# Interface edits in a minibinder for a Chloroflexota response regulator

The starting design is an 89-residue minibinder that lays two helices against a response regulator transcription factor from a Chloroflexota bacterium.

Target sequence, possibly a single domain of the protein: MPQANYLLVSQNDALGQVLGHALNARWANLSTAQNSDEAFRYLERDQVEAIFVDARDVSECKPLRSRWRGPIVLLFNGDTKSAALRGYQIGADLALAIPCDSRELVARVRALTRRIALQPS

Starting binder sequence: PTEKEIREGMIVLRKFLRNLKDSIDDAMDNPELALAYKKATERDYNMIAEYFISKGLPEILKILTEAYEKGQKLFSEIWEEYLKEKKKQ

Structure prediction before any mutation:
């Protein structure tokens, strides 16, 4: 069985492949959804450790935050840097620049999931 | 600056401080990650400081910078101690 399940909200298949490759080194599974509605259908069937959101879809952070209590991580690049700041304002817990070292990615997500797992209610 | 700009800046500051604390906590338990956290925090700081400068939020920027500098020092100290322990092996 996989050690951790992650979900990416993105319409960009290339991002899903890059993120999936980076996460594979930790025995993780990455599933994808094109929007928050599809993400919620996935969440009806499976638990996930964190939801990643493509910065091009930063507006999806709001519906996700309203119904999902777990970690939300926004992934941005130089072209979508302003979305990172907006993501923080509408529900993201962490914004990560991509491309980045996979070790850095895993470390940042690990620290976030550790804190949120320890929060009451 | 407007009240909205101040409030938005405070939200971003809070997220940075929370993420910095998370990184320090994990680096203390996993010191081999201290340099990764230091680099990641530097990238966060550069983006957020630029934002605060552009919005004319110098008081919030000062708080951000002080926390950042203390965090960077801690990451370096954690890393240096890790290297000392590794050399004993």
């Amino acid at each position: 069985m996989p050690q951790a399940n992650y979900l990416l909200v993105s319409q960009n298949d290339a991002l899903g492949q890059v993120l999936g490759h980076a996460l594979n080194a930790r025995w993780a599974n990455l599933s994808t959804a094109q929007n928050s509605d599809e993400a919620f259908r996935y969440l009806e069937r499976d638990q996930v450790e964190a939801i990643f959101v493509d910065a091009r879809d930063v507006s999806e952070c709001k519906p996700l935050r309203s119904r999902w209590r777990g970690p939300i991580v926004l992934l941005f690049n130089g072209d979508t840097k302003s979305a990172a700041l907006r993501g923080y304002q509408i529900g993201a817990d962490l914004a990560l620049a991509i491309p980045c070292d996979s070790r850095e990615l895993v470390a940042r997500v690990r620290a976030l999931t550790r804190r949120i797992a320890l929060q009451p209610s | 600056p407007t009240e909205k700009e101040i409030r938005e800046g405070m939200i971003v500051l809070r997220k940075f401080l929370r993420n910095l604390k998370d990184s320090i906590d994990d680096a203390m338990d996993n010191p081999e990650l201290a340099l990764a956290y230091k680099k990641a925090t530097e990238r966060d700081y550069n983006m957020i400081a630029e934002y605060f400068i552009s919005k004319g939020l110098p008081e919030i920027l000062k708080i951000l910078t002080e926390a950042y500098e203390k965090g960077q020092k801690l990451f370096s100290e954690i890393w240096e101690e890790y290297l000392k322990e590794k050399k004993k092996q």

Binder helix 1 runs from target Y88 and Q89, past a loop containing A92 and D93, to the arginines R110, R114 and R115, which pair with binder aspartates. On helix 2, binder Y37 covers target A107, R108 and A111, while binder R43 and D44 form salt bridges with target E104 and R108, respectively. Farther along, binder M47 and Y51 meet a largely nonpolar patch made of target F76, K81, A84 and L85.

All structures and effects described here are computed, and none has been confirmed by experiment. Each round edits the template, meaning the best design so far.

## Round 1: A40E

A40E sharply decreases predicted affinity and is not kept. Binder A40, on helix 2, fits against target E104 and R108. Glutamate forms a salt bridge with R108, but helix 1 loses contacts with target A111, R114 and R110. A longer, acidic side chain beside target E104 probably disturbs the fit by more than the new bridge can repay.

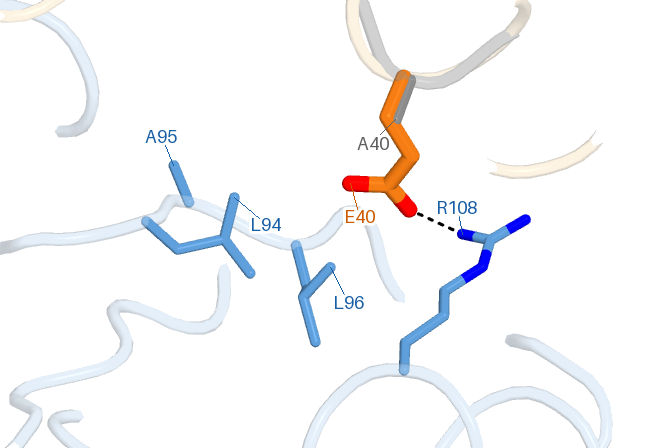
A40E with target L94, A95, L96 and R108, the old binder laid onto the new pose; in close-ups the old side chain is gray, the new one orange and target residues blue. Each close-up shows one of several predicted models, with close polar atoms joined by dashes; a bond that most other predictions lack is treated as absent in the text.

## Round 2: A36S

A36S is predicted to be harmless but no improvement, so the template stays. This helix 2 position grazes target E104 as alanine and target R103 as serine. Neither small side chain appears to reach far enough to contribute much.

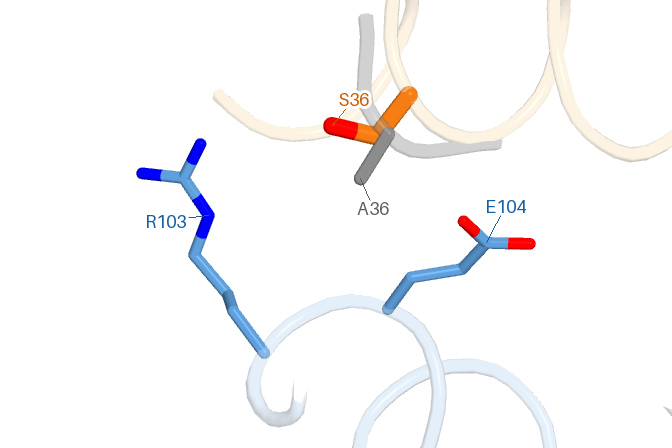
A36S beside target R103 and E104.

## Round 3: D22N and A36S

Combining D22N with A36S leaves predicted affinity about level, and neither edit is adopted. On helix 1, binder N22 keeps the contact with target A111 but gives up the aspartate's packing and salt bridge with target R115. Binder S36 makes no consistent contact. The charge at position 22 therefore seems dispensable when the side chain keeps its size.

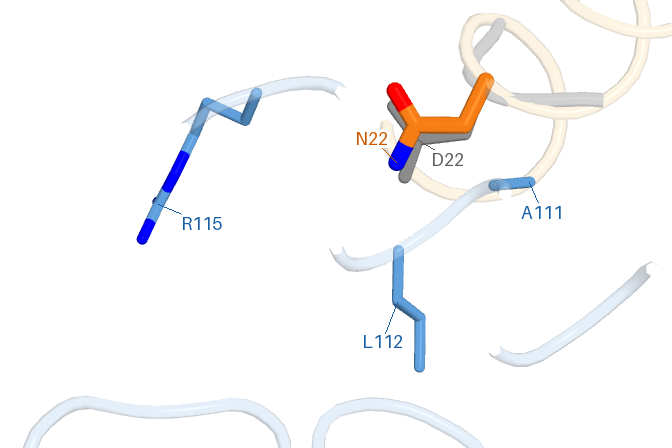
D22N with target A111, L112 and R115.

## Round 4: R18W and M47W

The variant with R18W and M47W is expected to be a much weaker binder and is discarded. In the template, binder R18 lies against the like-charged target R115, and binder M47 nestles among target F76, K81 and A84. The variant cannot be placed reliably, so its contacts are unknown. A rigid tryptophan may be too bulky where flexible methionine fits, but either edit could be responsible.

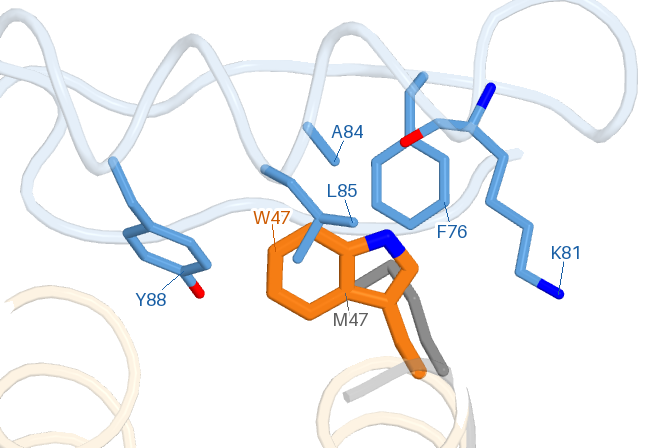
M47W, with the variant laid onto the earlier design's pose, near target F76, K81, A84, L85 and Y88.

## Round 5: K15M and N19R

Predicted affinity decreases steeply with K15M and N19R, and the template is retained. Both positions face the target loop from helix 1. Binder K15 rests on target Y88 and hydrogen-bonds to the A92 backbone, while binder N19 bonds to the D93 backbone. No dependable arrangement emerges for the variant. Backbone hydrogen bonds require close geometry, which a long arginine at 19 might upset, although the two edits are not separated.

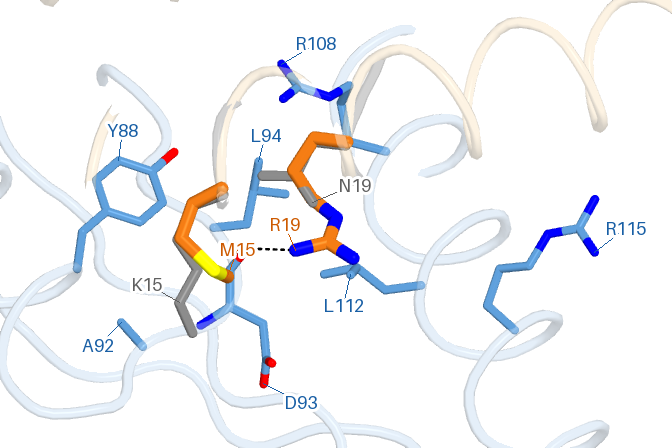
N19R and K15M with target Y88, A92, D93, L94, R108, L112 and R115.

## Round 6: I11L

I11L is predicted to be harmful and is dropped. Binder I11, on helix 1, brushes target Y88 and Q89, whereas leucine holds no lasting contact. A distant backbone hydrogen bond between binder D25 and target R114 also disappears. Isoleucine's branching may suit this spot better, but such light contacts do not fully explain the loss.

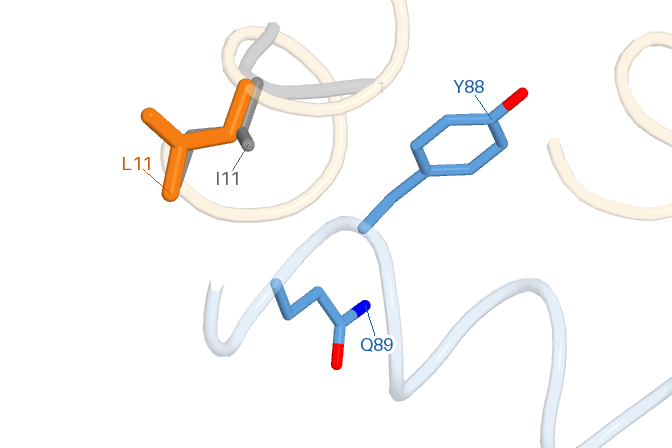
I11L next to target Y88 and Q89.

## Round 7: D29M and Y37H

With D29M and Y37H, predicted affinity increases, and the variant becomes the template. At the end of helix 1, binder M29 replaces a salt bridge to target R114 with packing against the same residue. On helix 2, the smaller H37 still touches target A107 but lacks the tyrosine's hydrogen bond to that backbone and its contacts with target R108 and A111. Elsewhere, binder V12 meets target Y88, binder N19 meets target L94, and binder S23 hydrogen-bonds to target R108, while some other contacts lapse.

Methionine can use the hydrocarbon stem of an arginine, and a smaller ring at 37 may let helix 1 settle differently. Neither edit can be credited alone.

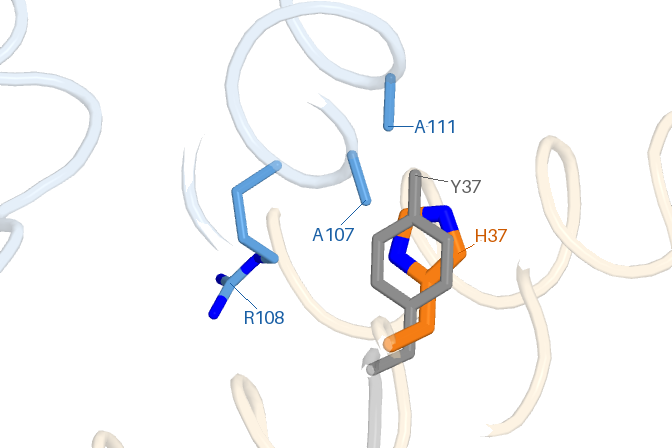
Y37H with target A107, R108 and A111.

## Round 8: E8L and R18N

E8L and R18N together have little effect on predicted affinity and are not carried forward. Near the start of helix 1, binder L8 lies against target Q89 as the glutamate does. Binder N18 removes a positive charge from beside target R115 but only skims that residue. New packing of binder I11 on target Y88 and binder A40 on target E104 brings no net benefit. The edits may each be neutral, or they may offset one another.

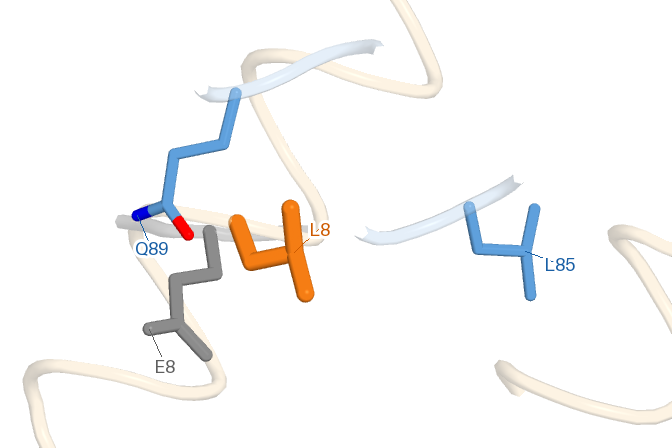
E8L near target L85 and Q89.

## Round 9: Y51M

The Y51M variant is expected to bind about as well as the template, which stays in place. Binder Y51, on helix 2, contacts target L85 and in this template also hydrogen-bonds to target Q89. Methionine preserves only the L85 contact, suggesting that nonpolar coverage is enough here.

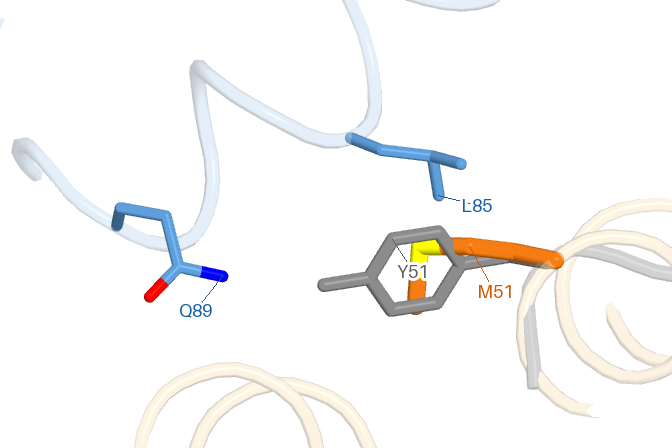
Y51M with target L85 and Q89.

## Round 10: E32Y

E32Y is predicted to be very harmful and is rejected. Binder E32, early in helix 2, has only marginal contact with target R103, and the tyrosine variant has no trustworthy placement. Losing a negative charge near an arginine-rich surface might matter, but the contacts do not account for so large an effect.

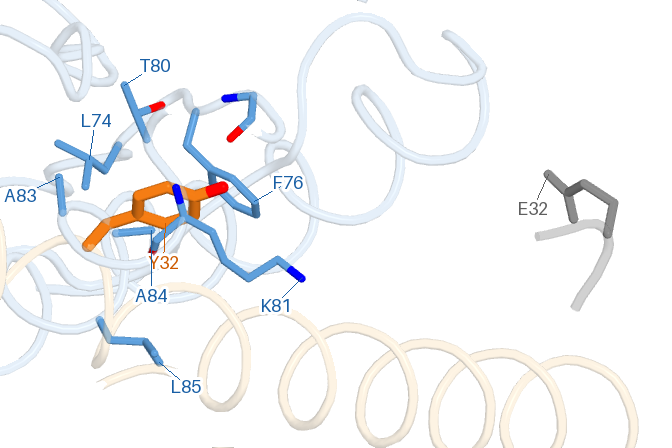
E32Y, with the variant laid onto the earlier design's pose, and target residues including F76, K81, A84 and L85.

## Round 11: A36I

A36I gives what is expected to be a stronger binder, and it joins the template. Alanine only grazes target R103, E104 and A107, whereas isoleucine packs against R103 and E104. Binder A40 regains target E104 and binder M47 regains target A84, although losses include the hydrogen bond from binder S23 to target R108. Since serine makes no difference here, the likely benefit is a larger nonpolar side chain that reaches the stems of the charged target residues.

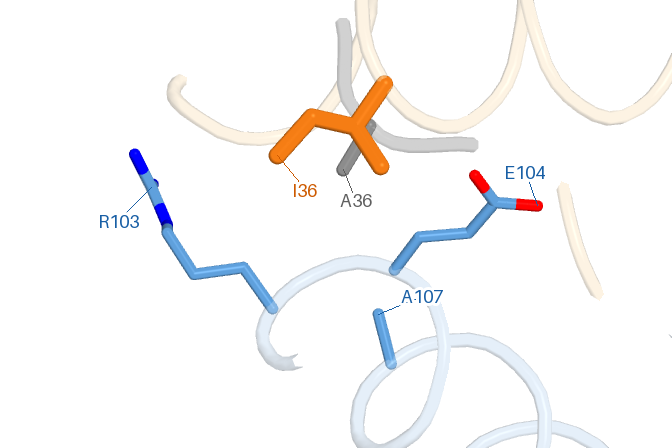
A36I beside target R103, E104 and A107.

## Round 12: D22Y and S23K

The pair D22Y and S23K decreases predicted affinity and is set aside. Binder Y22 touches target A111 and L112 but no longer engages target R115. Binder K23 puts a positive charge close to target R108, which the template's serine only just reaches. A new salt bridge from binder R18 to target D93 does not compensate. Because losing the charge at 22 is tolerated in round 3, tyrosine's bulk or lysine's repulsion is the more plausible cause.

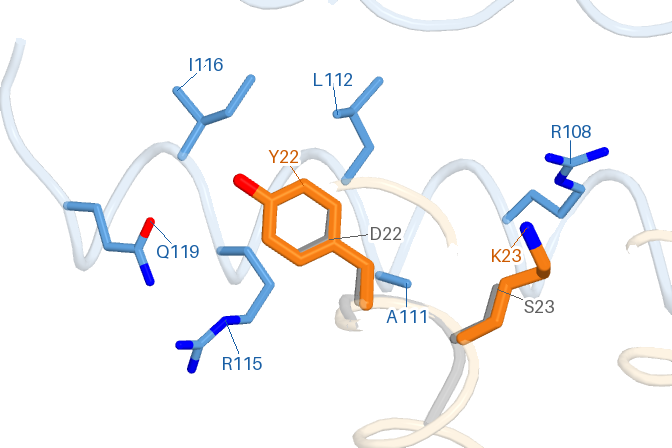
D22Y and S23K with target R108, A111, L112, R115, I116 and Q119.

## Round 13: E50Q

Predicted affinity holds steady with E50Q, and the template keeps its glutamate. Binder E50, on helix 2, forms a salt bridge with target K81, while glutamine finds no stable partner. The bridge seems to add little, as is common for charge pairs that compete with water.

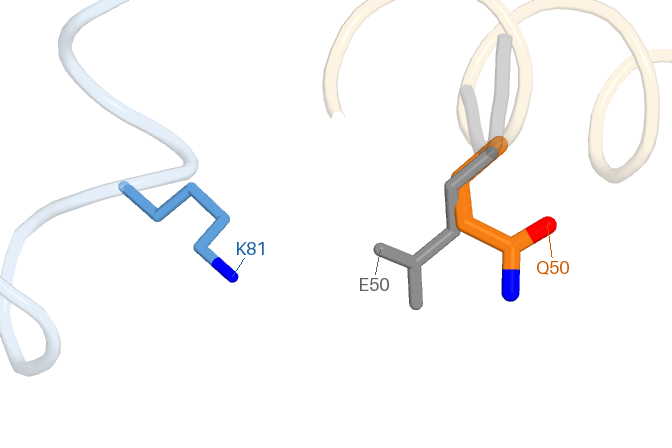
E50Q near target K81.

## Round 14: K15P

K15P is predicted to be harmless, with no gain, and is not adopted. In this template, binder K15 lies on target Y88, hydrogen-bonds to the A92 backbone and forms a salt bridge with D93. Proline retains only the Y88 contact, and binder I11 and V12 take over from E8 against target Q89. The lysine's polar contacts thus appear dispensable. Proline usually strains a helix, so this tolerance should be generalized with caution.

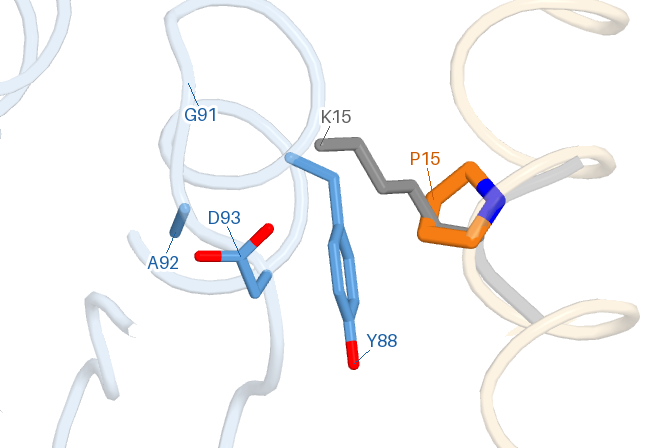
K15P with target Y88, G91, A92 and D93.

## Round 15: R18N and L33N

Together, R18N and L33N are predicted to be helpful, and both enter the template. Binder N18 rests against target R115 without arginine's like charge. On helix 2, binder N33 remains in faint contact with target R103 and A107, and no longer brushes R110 as leucine does. Binder N19 loses its packing with target L94.

Relief of charge repulsion is plausible, as is a better match for a polar residue at the interface edge. However, R18N brings no gain alongside E8L and L33N is not tested alone, so the credit cannot be assigned.

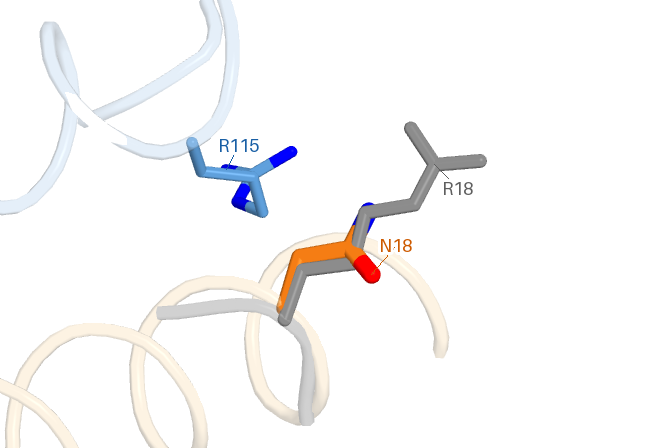
R18N beside target R115.

## Round 16: E50D

E50D makes no appreciable difference to predicted affinity, leaving the template as it is. Binder E50 now only skims target K81, and the shorter aspartate has no persistent contact. As with glutamine, the result suggests that little depends on this position.

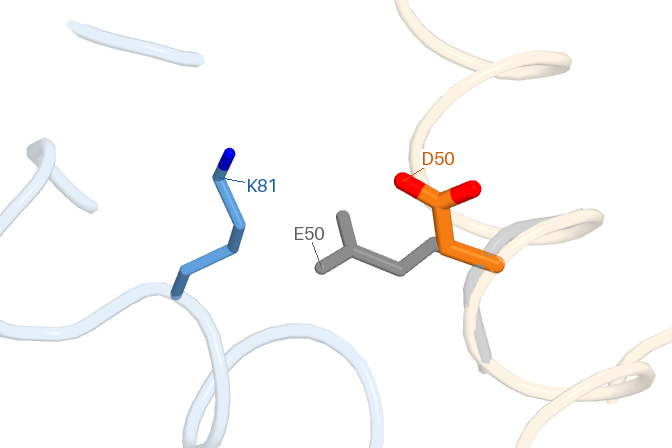
E50D near target K81.

## Round 17: E8D and K15L

A weaker binder is expected from E8D with K15L, and neither edit is kept. Binder D8 still touches target Q89. Binder L15 stays on target Y88, now joined by binder V12, but loses the lysine's bonds to target A92 and D93. Proline loses those same bonds without penalty, so their absence is an incomplete explanation. Leucine's shape, the shorter side chain at 8 or the changed template may contribute.

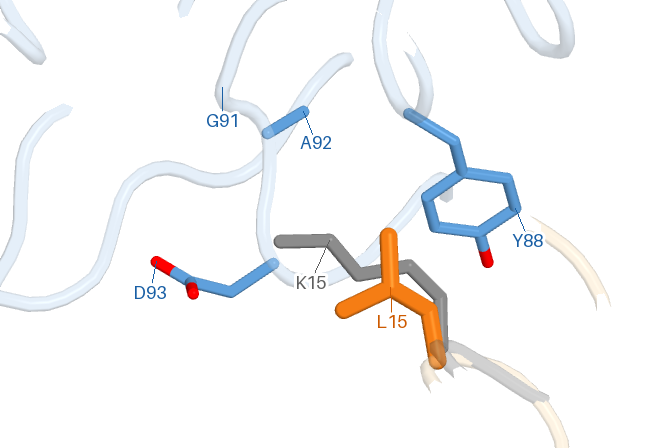
K15L with target Y88, G91, A92 and D93.

## The final design: R18N, D29M, L33N, A36I and Y37H

The best design is the template from round 15, which accumulates the edits of rounds 7, 11 and 15. It is expected to be a much stronger binder than the starting design, and its interface is modelled with confidence.

Final binder sequence: PTEKEIREGMIVLRKFLNNLKDSIDDAMMNPENALIHKKATERDYNMIAEYFISKGLPEILKILTEAYEKGQKLFSEIWEEYLKEKKKQ

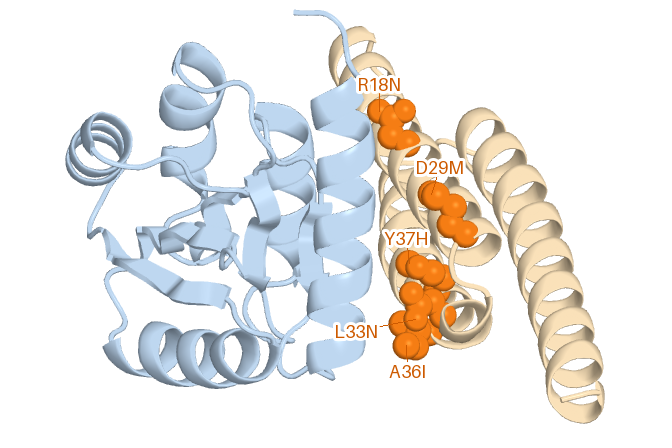
The whole final complex, with the target pale blue, the binder pale orange and side chains that differ from the start as orange spheres.

## What this target wants from a binder

The predictions favor a binder that meets the target's arginine-rich helix with both packing and complementary charge. Binder I36 lies against target R103 and E104, and this larger nonpolar side chain is the only improvement traced to a single edit. Methionine at 29, on target R114, is favored jointly with histidine at 37, on target A107. Asparagines at 18 and 33 are likewise favored as a pair. Salt bridges join binder D22, D26, R43 and D44 to target R115, R114, E104 and R108, respectively, although position 22 accepts asparagine and the other three are untested.

Toward the other end, the favored design has binder N19 bonded to the target loop's backbone, K15 against target Y88, and flexible M47 among target F76, K81 and A84. Either tyrosine or methionine at binder position 51 can cover target L85, and position 50 appears not to need its charge.

The predictions argue against glutamate in place of the small binder A40, tyrosine in place of E32, and leucine in place of I11. They also disfavor four combinations whose members are not tested alone: tryptophans at 18 and 47, K15M with N19R, E8D with K15L, and D22Y with S23K, which brings bulk and positive charge up to the target's arginine-rich helix.